Designing a nanobody against a halobacterial TrmB regulator

The target is the transcriptional regulator TrmB from Halobacteria, possibly just one domain of it: MGTPPSTAETFECPSCGNLGFGRGEIVCCDRPMERVADTDVGVTQPELDDVMRSVFGMSETELDICLCVMEGGEQTVSELAEQVEYDRSVVSRHLNHLAELGVVDKHRRLLKEGGQVYIYAPNDPDAVRHTLAGAFVTWAREALSLIDSLSREKTEAMVDRETEDAQWRIYQE

The starting nanobody, numbered sequentially along its chain, is: QVQLQESGGGLVQAGGSLRLSCAASGSTGRFYAATWYRQAPGKQREWVATMELFFFFNYASSVEGRFTLSRDNAKNTVYLQMNSLKPEDTAVYYCNLRRRKKNYWGQGTQVTVSS

The two are predicted to dock like this:
Amino acid sequence: MGTPPSTAETFECPSCGNLGFGRGEIVCCDRPMERVADTDVGVTQPELDDVMRSVFGMSETELDICLCVMEGGEQTVSELAEQVEYDRSVVSRHLNHLAELGVVDKHRRLLKEGGQVYIYAPNDPDAVRHTLAGAFVTWAREALSLIDSLSREKTEAMVDRETEDAQWRIYQE
Amino acid sequence: QVQLQESGGGLVQAGGSLRLSCAASGSTGRFYAATWYRQAPGKQREWVATMELFFFFNYASSVEGRFTLSRDNAKNTVYLQMNSLKPEDTAVYYCNLRRRKKNYWGQGTQVTVSS
Repeated sequence: MGTPPSTAETFECPSCGNLGFGRGEIVCCDRPMERVADTDVGVTQPELDDVMRSVFGMSETELDICLCVMEGGEQTVSELAEQVEYDRSVVSRHLNHLAELGVVDKHRRLLKEGGQVYIYAPNDPDAVRHTLAGAFVTWAREALSLIDSLSREKTEAMVDRETEDAQWRIYQE
Repeated sequence: QVQLQESGGGLVQAGGSLRLSCAASGSTGRFYAATWYRQAPGKQREWVATMELFFFFNYASSVEGRFTLSRDNAKNTVYLQMNSLKPEDTAVYYCNLRRRKKNYWGQGTQVTVSS
């Protein structure tokens, strides 16, 4: 079964070998990078819920709560807890994480009787998309550093270290 | 067992409208993604539209502006509203729903658009 097409493409600089991905033209070494085909290496096709769990730490419970906010709009913790099978403290914890990620917006509302309550609502989808994409690129940079460390560990274990390995090719943000 | 039932297909005149439904029943929570595909006779199956996390909607260029995805969570049902139908939209339409790394497929529903 196929997946929807992506508008982002992979690019490589013909001068230095830097890799990049994005929409539109990317410039490196004062020239446009060239579009390249995706790698032939078997890469597991990512699905959004897997990305949310692996990259952003969103549990299945948090995804359920997130979907509930997206469906219902502006709600309090108590209102959300009535709609899901989780108690109020669990819902509150996940809503705070969603707000930290920028997926939901958190506002304070003052009550007539005194006191206050927090209101949670979906953020603008384009803003969410932009924020999550940026965070994913940061995560990918960290993952590449881990991969680079593996290569260095192999080189160090070989005993003879007169030649350093070639530097990594790093994605541009 | 999760069961996926598609409905709403049929014969319609060009320019008309249909609403396809994709209902999930059985032991399942909210699905994370819903995708519609279609396959015309003699052609490869093609992607039509995807909704992920209620937030991210993508449509094939051939249907953008005419087709709209929506969801009714109380019924655990996804809809594809198809307006301004053309004979080129004639195909069997298939629904895919995803949750917890599992994909669920319907048997397809026939849409026929006459001139």

All structures and binding effects here are model predictions, and experiments might show something different.

1. Q: In the binder, Arg30 (CDR1) rests on the target's Leu67 and Cys68 and pairs with Glu71, Phe54 (CDR2) covers Met70 and Glu71, and Arg99 (CDR3) pairs with Asp64. What does R30M/F54R/R99G do?

A: The candidate ranks lower than the start, which remains the working design. No reliable binding pose emerges. Removing two salt bridges to an acidic helical surface may be responsible.

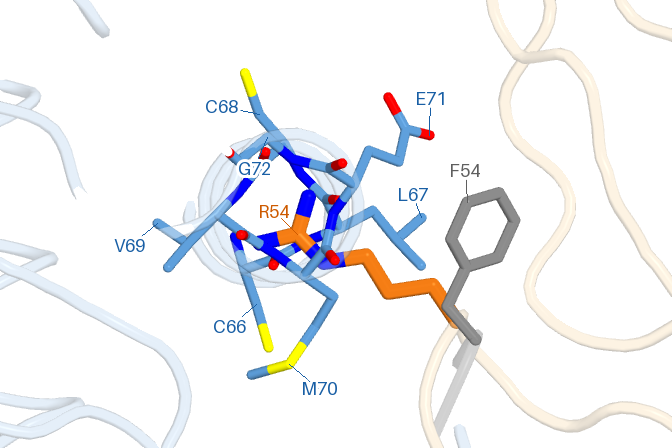
F54R, laid onto the earlier pose near the target's Leu67, Met70 and Glu71, with the old side chain gray, the new one orange and target residues blue. Only one of the repeated predictions is pictured each time, with dashes for its possible hydrogen bonds; only those that persist from model to model count as bonds in the text.

2. Q: The binder's Ala34 (CDR1) has no steady contact with the target. How does A34V fare?

A: It is a predicted loss, and the model cannot place the binder confidently. The contacts offer no explanation.

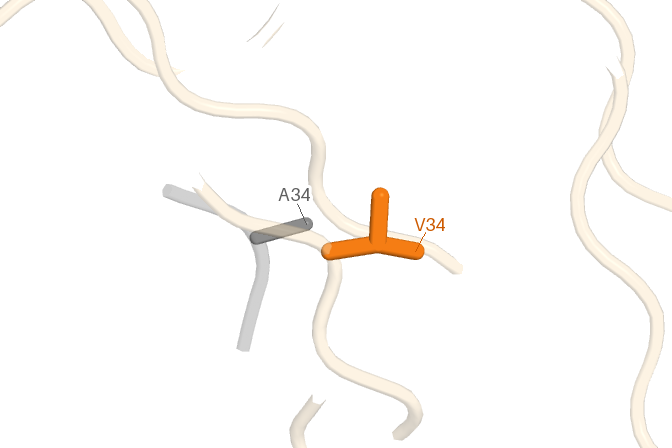
A34V, with no target residue near enough to draw.

3. Q: The binder's Thr50 (CDR2) grazes the target's Pro4, Phe56 (CDR2) lies against Arg129, and Arg98 (CDR3) pairs with Glu47 and Asp49. What follows from T50K/F56I/R98G?

A: Predicted binding is weaker, with no dependable pose. Losing the ring beside Arg129 could matter, but the three effects cannot be separated.

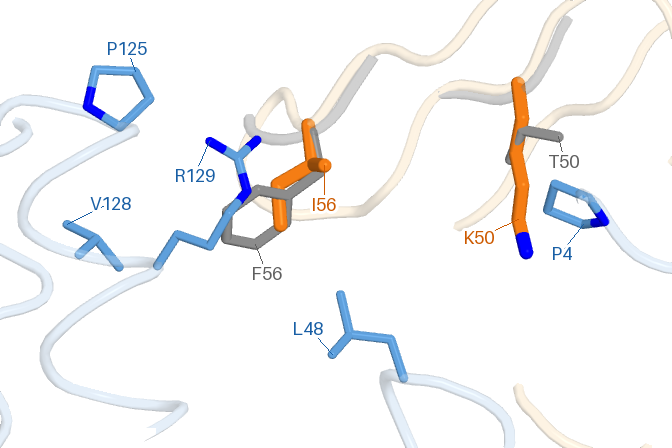
F56I/T50K, laid onto the earlier pose near the target's Pro4, Leu48 and Arg129.

4. Q: The binder's Tyr32 (CDR1) covers the target's Asp49, Leu63 and Leu67, Thr50 skims Pro4, and Glu52 (CDR2) touches Leu48. How does Y32K/T50L/E52L compare?

A: It is inferior by the score, and its placement is uncertain. Lysine is plausibly a poor substitute for a ring lying across two leucines.

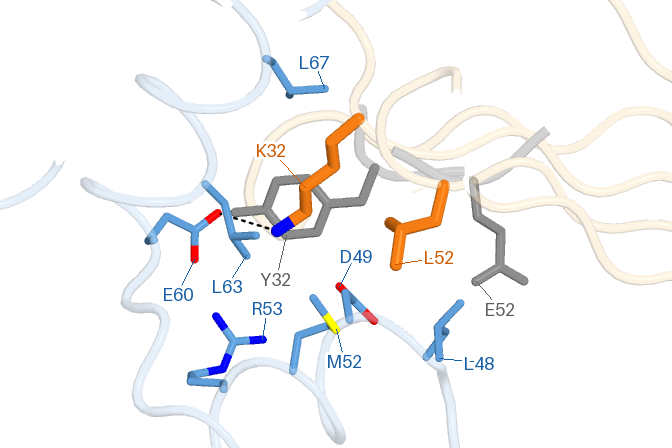
Y32K/E52L near the target's Leu48, Asp49, Leu63 and Leu67.

5. Q: Y32R/F56Y/R100G replaces that same tyrosine, the phenylalanine on the target's Arg129, and a CDR3 arginine paired with Glu60. What is the result?

A: The set is predicted to weaken binding and yields no trustworthy pose. Aromatic packing and a salt bridge are given up together, and either might count.

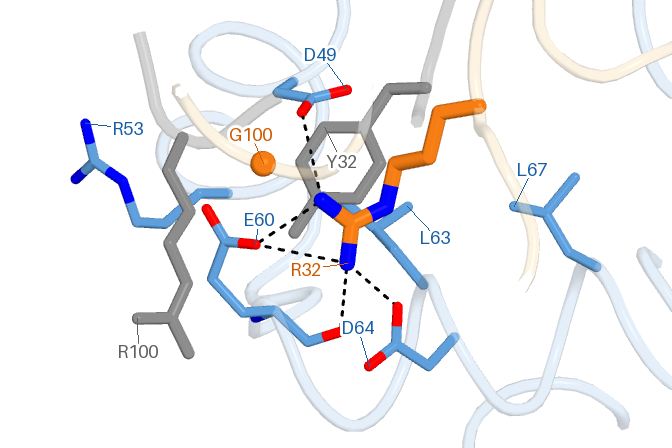
Y32R/R100G near the target's Asp49, Glu60, Leu63 and Asp64.

6. Q: The binder's Asn103 (CDR3) only brushes Glu47, in a target loop. What does N103Y do?

A: It gives a predicted gain and becomes the working design. Tyr103 both lies against Glu47 and hydrogen-bonds to it, probably because the longer side chain spans a gap that asparagine leaves. This apparently outweighs the binder's Phe54 losing contact with Met70.

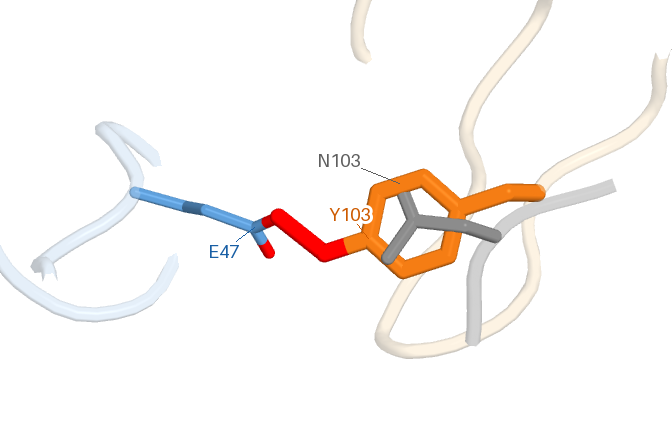
N103Y beside the target's Glu47.

7. Q: The binder's Arg30 pairs with the target's Glu71, Leu53 (CDR2) sits on Leu48 and Leu67, and Tyr103 holds Glu47. How does R30Y/L53F/Y103H fare?

A: It ranks far lower, with no credible pose. Lost charge pairing and extra bulk between the leucines are both possible causes.

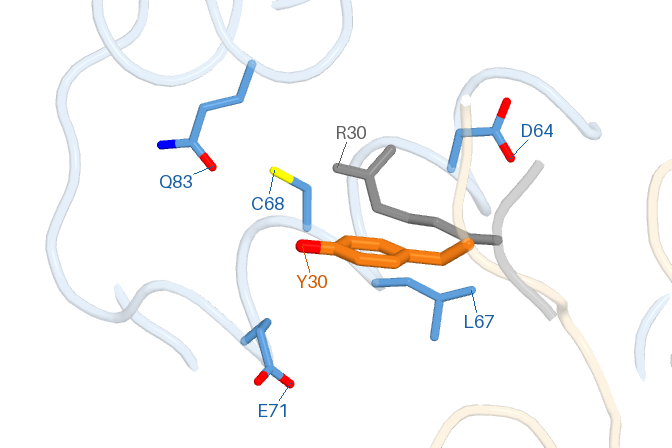
R30Y near the target's Leu67, Cys68 and Glu71.

8. Q: The binder's Asn58 (CDR2) makes no lasting target contact. What comes of N58D?

A: Predicted binding is weaker. Asp58 finds no partner either. Elsewhere, the binder's Leu53 and Phe54 gain packing, but its Arg30 loses the target's Glu71 and its Glu52 comes near the like-charged Asp49. These indirect changes may explain the loss.

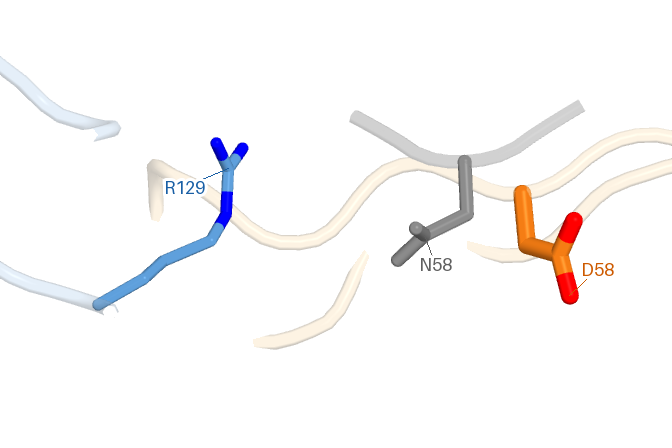
N58D near the target's Arg129.

9. Q: The binder's Phe55 (CDR2) touches the target's Met70, Pro122, Pro125 and Val128, Arg99 pairs with Asp64, and Tyr103 holds Glu47. What does F55M/R99N/Y103K do?

A: The candidate is inferior by the score. Lys103 forms a salt bridge with Glu47, but Met55 misses Pro122, Asn99 has no steady partner, and the binder's Lys101 loses Asp50. One new charge pair seemingly cannot cover these losses.

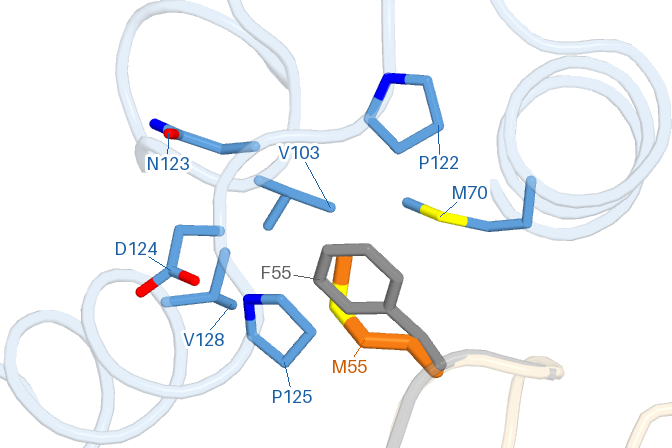
F55M near the target's Met70, Pro122, Pro125 and Val128.

10. Q: The binder's Glu52 touches the target's Leu48, Phe54 now lies on Leu67 and Glu71, and Arg98 pairs with Glu47 and Asp49. How does E52Q/F54L/R98N compare?

A: It is superior by the score, and all three substitutions are carried forward. Gln52 and Asn98 make no steady contacts, while Leu54 reaches Met70 as well as Leu67 and Glu71. The binder's Lys101 takes over pairing with Asp49, and its Asn58 hydrogen-bonds to Arg129. Removing a negative charge near an acidic surface may help, though no substitution is isolated.

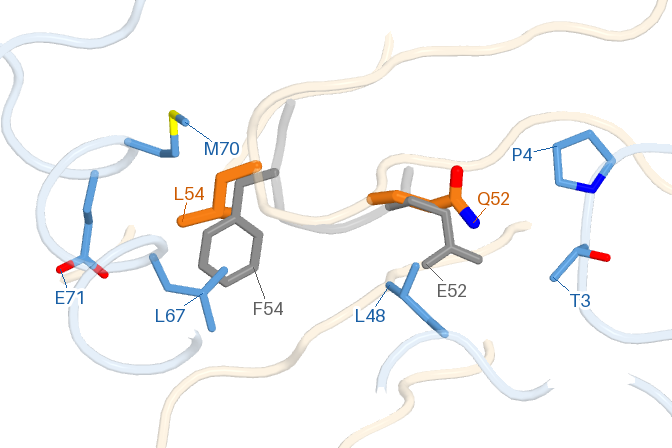
F54L/E52Q near the target's Leu48, Leu67, Met70 and Glu71.

11. Q: The binder's Phe31 (CDR1) grazes the target's Leu67, Tyr32 covers Asp49, Leu63 and Leu67, and Tyr103 holds Glu47. What follows from F31Y/Y32R/Y103W?

A: The result is a large predicted loss. Arg32 forms salt bridges with Asp49, Glu60 and Asp64, yet leaves Leu67, and the binder's Arg99 loses Asp64. Tyr31 still only grazes Leu67, and Trp103 scarcely reaches Glu47. Added charge pairs seem unable to replace what the two tyrosines provide.

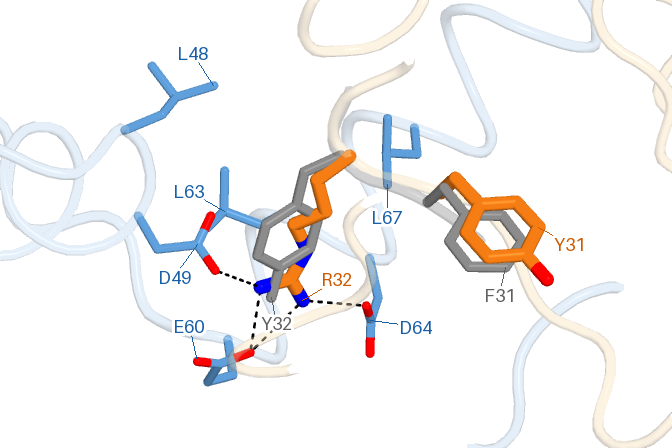
Y32R/F31Y near the target's Asp49, Glu60, Asp64 and Leu67.

12. Q: The binder's Leu54 touches the target's Leu67, Met70 and Glu71, Phe55 spans Met70, Pro122, Asn123, Pro125 and Val128, and Asn58 hydrogen-bonds to Arg129. What does L54V/F55L/N58D do?

A: It is predicted to strengthen binding and becomes the working design. Val54 keeps Met70 and Glu71, and Leu55 keeps Met70 and Pro122. Asp58 now touches Pro5 and forms a salt bridge with Arg129, which also hydrogen-bonds to the backbone of the binder's Phe57. Since N58D alone ranks lower in candidate 8, its value probably depends on neighbouring residues bringing it within reach of Arg129.

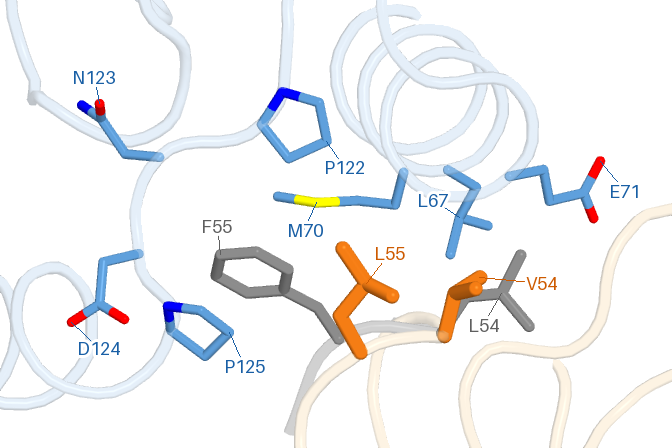
F55L/L54V near the target's Met70, Glu71 and Pro122.

13. Q: The binder's Leu53 sits on the target's Leu48 and Leu67, Leu55 on Met70 and Pro122, and Phe56 on Pro125, Val128 and Arg129. How does L53F/L55F/F56L fare?

A: Predicted binding is much weaker, and the pose shifts. Phe53 adds Leu63 and Cys66, Phe55 moves to Val128, Arg129 and Leu132, and Leu56 loses steady contact. The binder's Arg30 also parts from Glu71. Moving the bulk along the loop likely puts it out of register with the target.

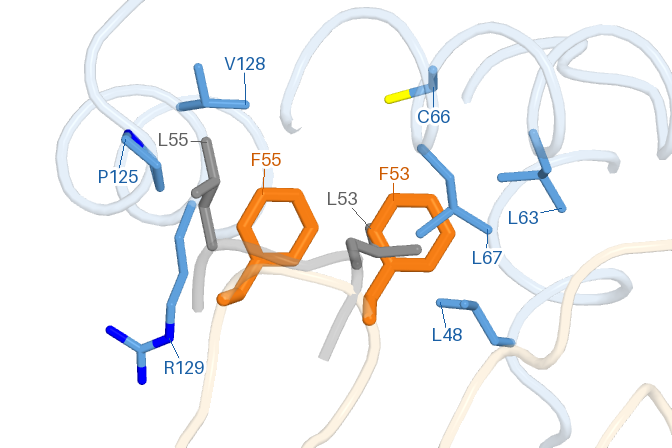
L53F/L55F near the target's Leu48, Leu67, Val128 and Arg129.

14. Q: L53Y/L55T/Y103K alters the binder's contacts with the target's Leu48 and Leu67, with Met70 and Pro122, and with Glu47, respectively. What is the result?

A: The candidate is far inferior by the score, and no pose is convincing. Hydroxyl groups may suit these hydrophobic patches poorly, and position 53 may lack room for a ring.

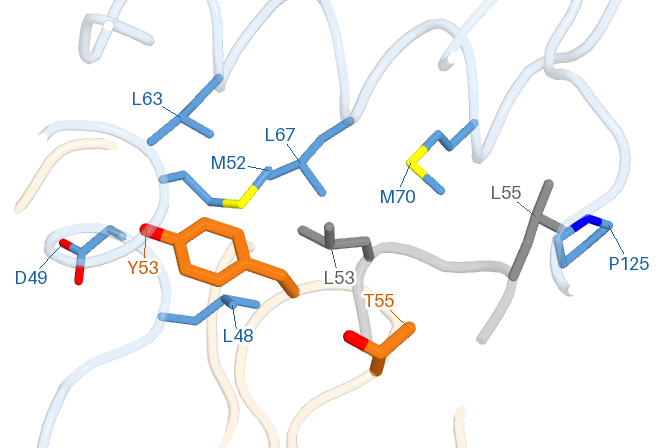
L53Y/L55T near the target's Leu48, Leu63, Leu67 and Met70.

15. Q: The binder's Val54 touches the target's Met70 and Glu71, Leu55 touches Met70 and Pro122, and Tyr103 holds Glu47. How does V54K/L55F/Y103H compare?

A: It ranks lower. Lys54 pairs with Glu71 but leaves Met70, and the binder's framework Arg71 loses its own bridge to that glutamate, so the lysine may merely displace an existing partner. Phe55 spreads wider, His103 keeps the hydrogen bond without the packing, and the binder's Phe57 loses its backbone bond to Arg129.

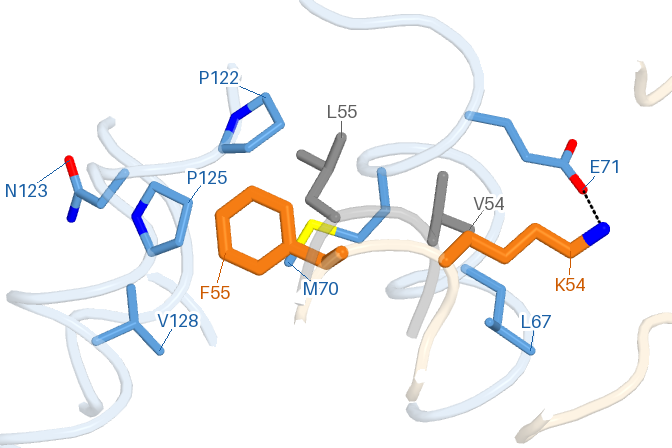
L55F/V54K near the target's Met70, Glu71, Pro122 and Val128.

16. Q: The binder's Phe31 skims the target's Leu67, Arg99 pairs with Asp64, and Tyr103 holds Glu47. What comes of F31L/R99Y/Y103Q?

A: The set is predicted to weaken binding sharply. Leu31 still only skims Leu67, Tyr99 has no steady partner, and Gln103 just brushes Gly2. Releasing both Asp64 and Glu47 from these positions is the likely cost, along with reduced CDR1 packing.

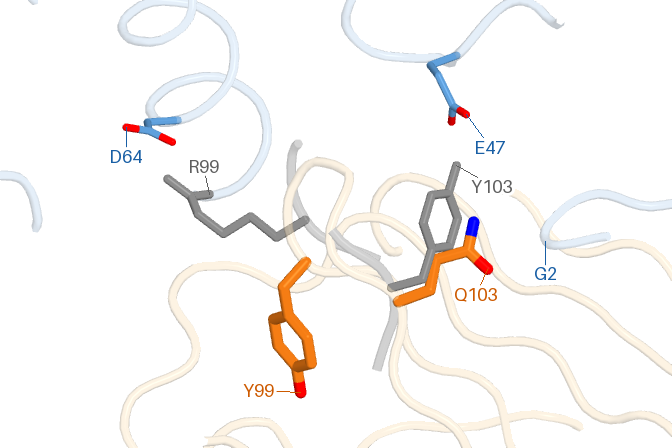
Y103Q/R99Y near the target's Gly2, Glu47 and Asp64.

17. Q: The binder's Phe56 covers the target's Pro125, Val128 and Arg129, Lys101 (CDR3) pairs with Asp49 and Asp50, and Tyr103 holds Glu47. What does F56L/K101Y/Y103N do?

A: It is a large predicted loss, with no reliable pose. Reverting position 103 undoes an earlier gain, and dropping the ring at 56 and the charge at 101 probably adds to the damage.

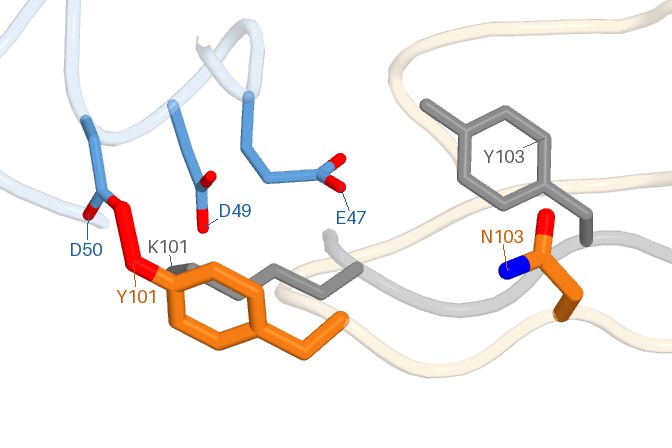
K101Y/Y103N near the target's Glu47, Asp49 and Asp50.

The best design overall is candidate 12, which carries E52Q/F54V/F55L/N58D/R98N/N103Y. It ranks far higher than the start, and its predicted interface is moderately confident: QVQLQESGGGLVQAGGSLRLSCAASGSTGRFYAATWYRQAPGKQREWVATMQLVLFFDYASSVEGRFTLSRDNAKNTVYLQMNSLKPEDTAVYYCNLNRRKKYYWGQGTQVTVSS

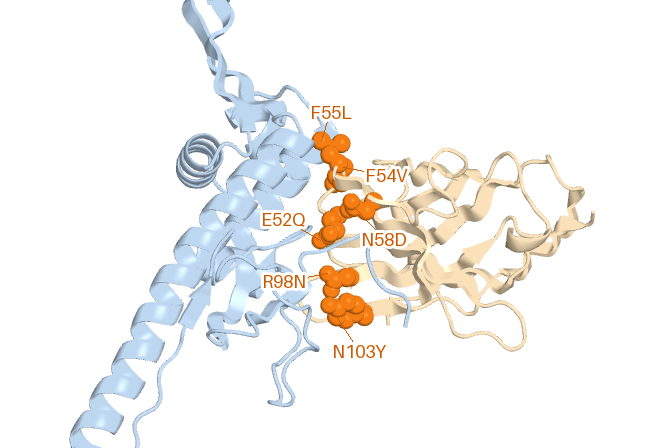
The whole final complex, with the target pale blue, the binder pale orange and side chains that differ from the start as orange spheres.

The predictions favor a binder that covers the target's hydrophobic patches and meets the acids around them with positive charge. In the binder, Tyr32 and Leu53 cover the target's Leu48 and Leu67, modest aliphatic residues at 54 and 55 suffice against Met70, and Phe56 lies over Pro125, Val128 and Arg129. The binder's Arg30 and Arg71 pair with the target's Glu71, Arg99 and Arg100 with Asp64 and Glu60, and Lys101 with Asp49 and Asp50. Tyrosine at 103, against the target's Glu47, is the only gain traced to a single substitution. Aspartate at 58 appears useful only when it can reach Arg129.

The predictions argue against a basic residue at binder position 32, a ring at 53, an aliphatic residue at 56, valine at 34, and removing the charge at 30 or 99 to 101, although the charge at 98 can go. Most of these warnings come from combined substitutions, so they are less certain for any one position.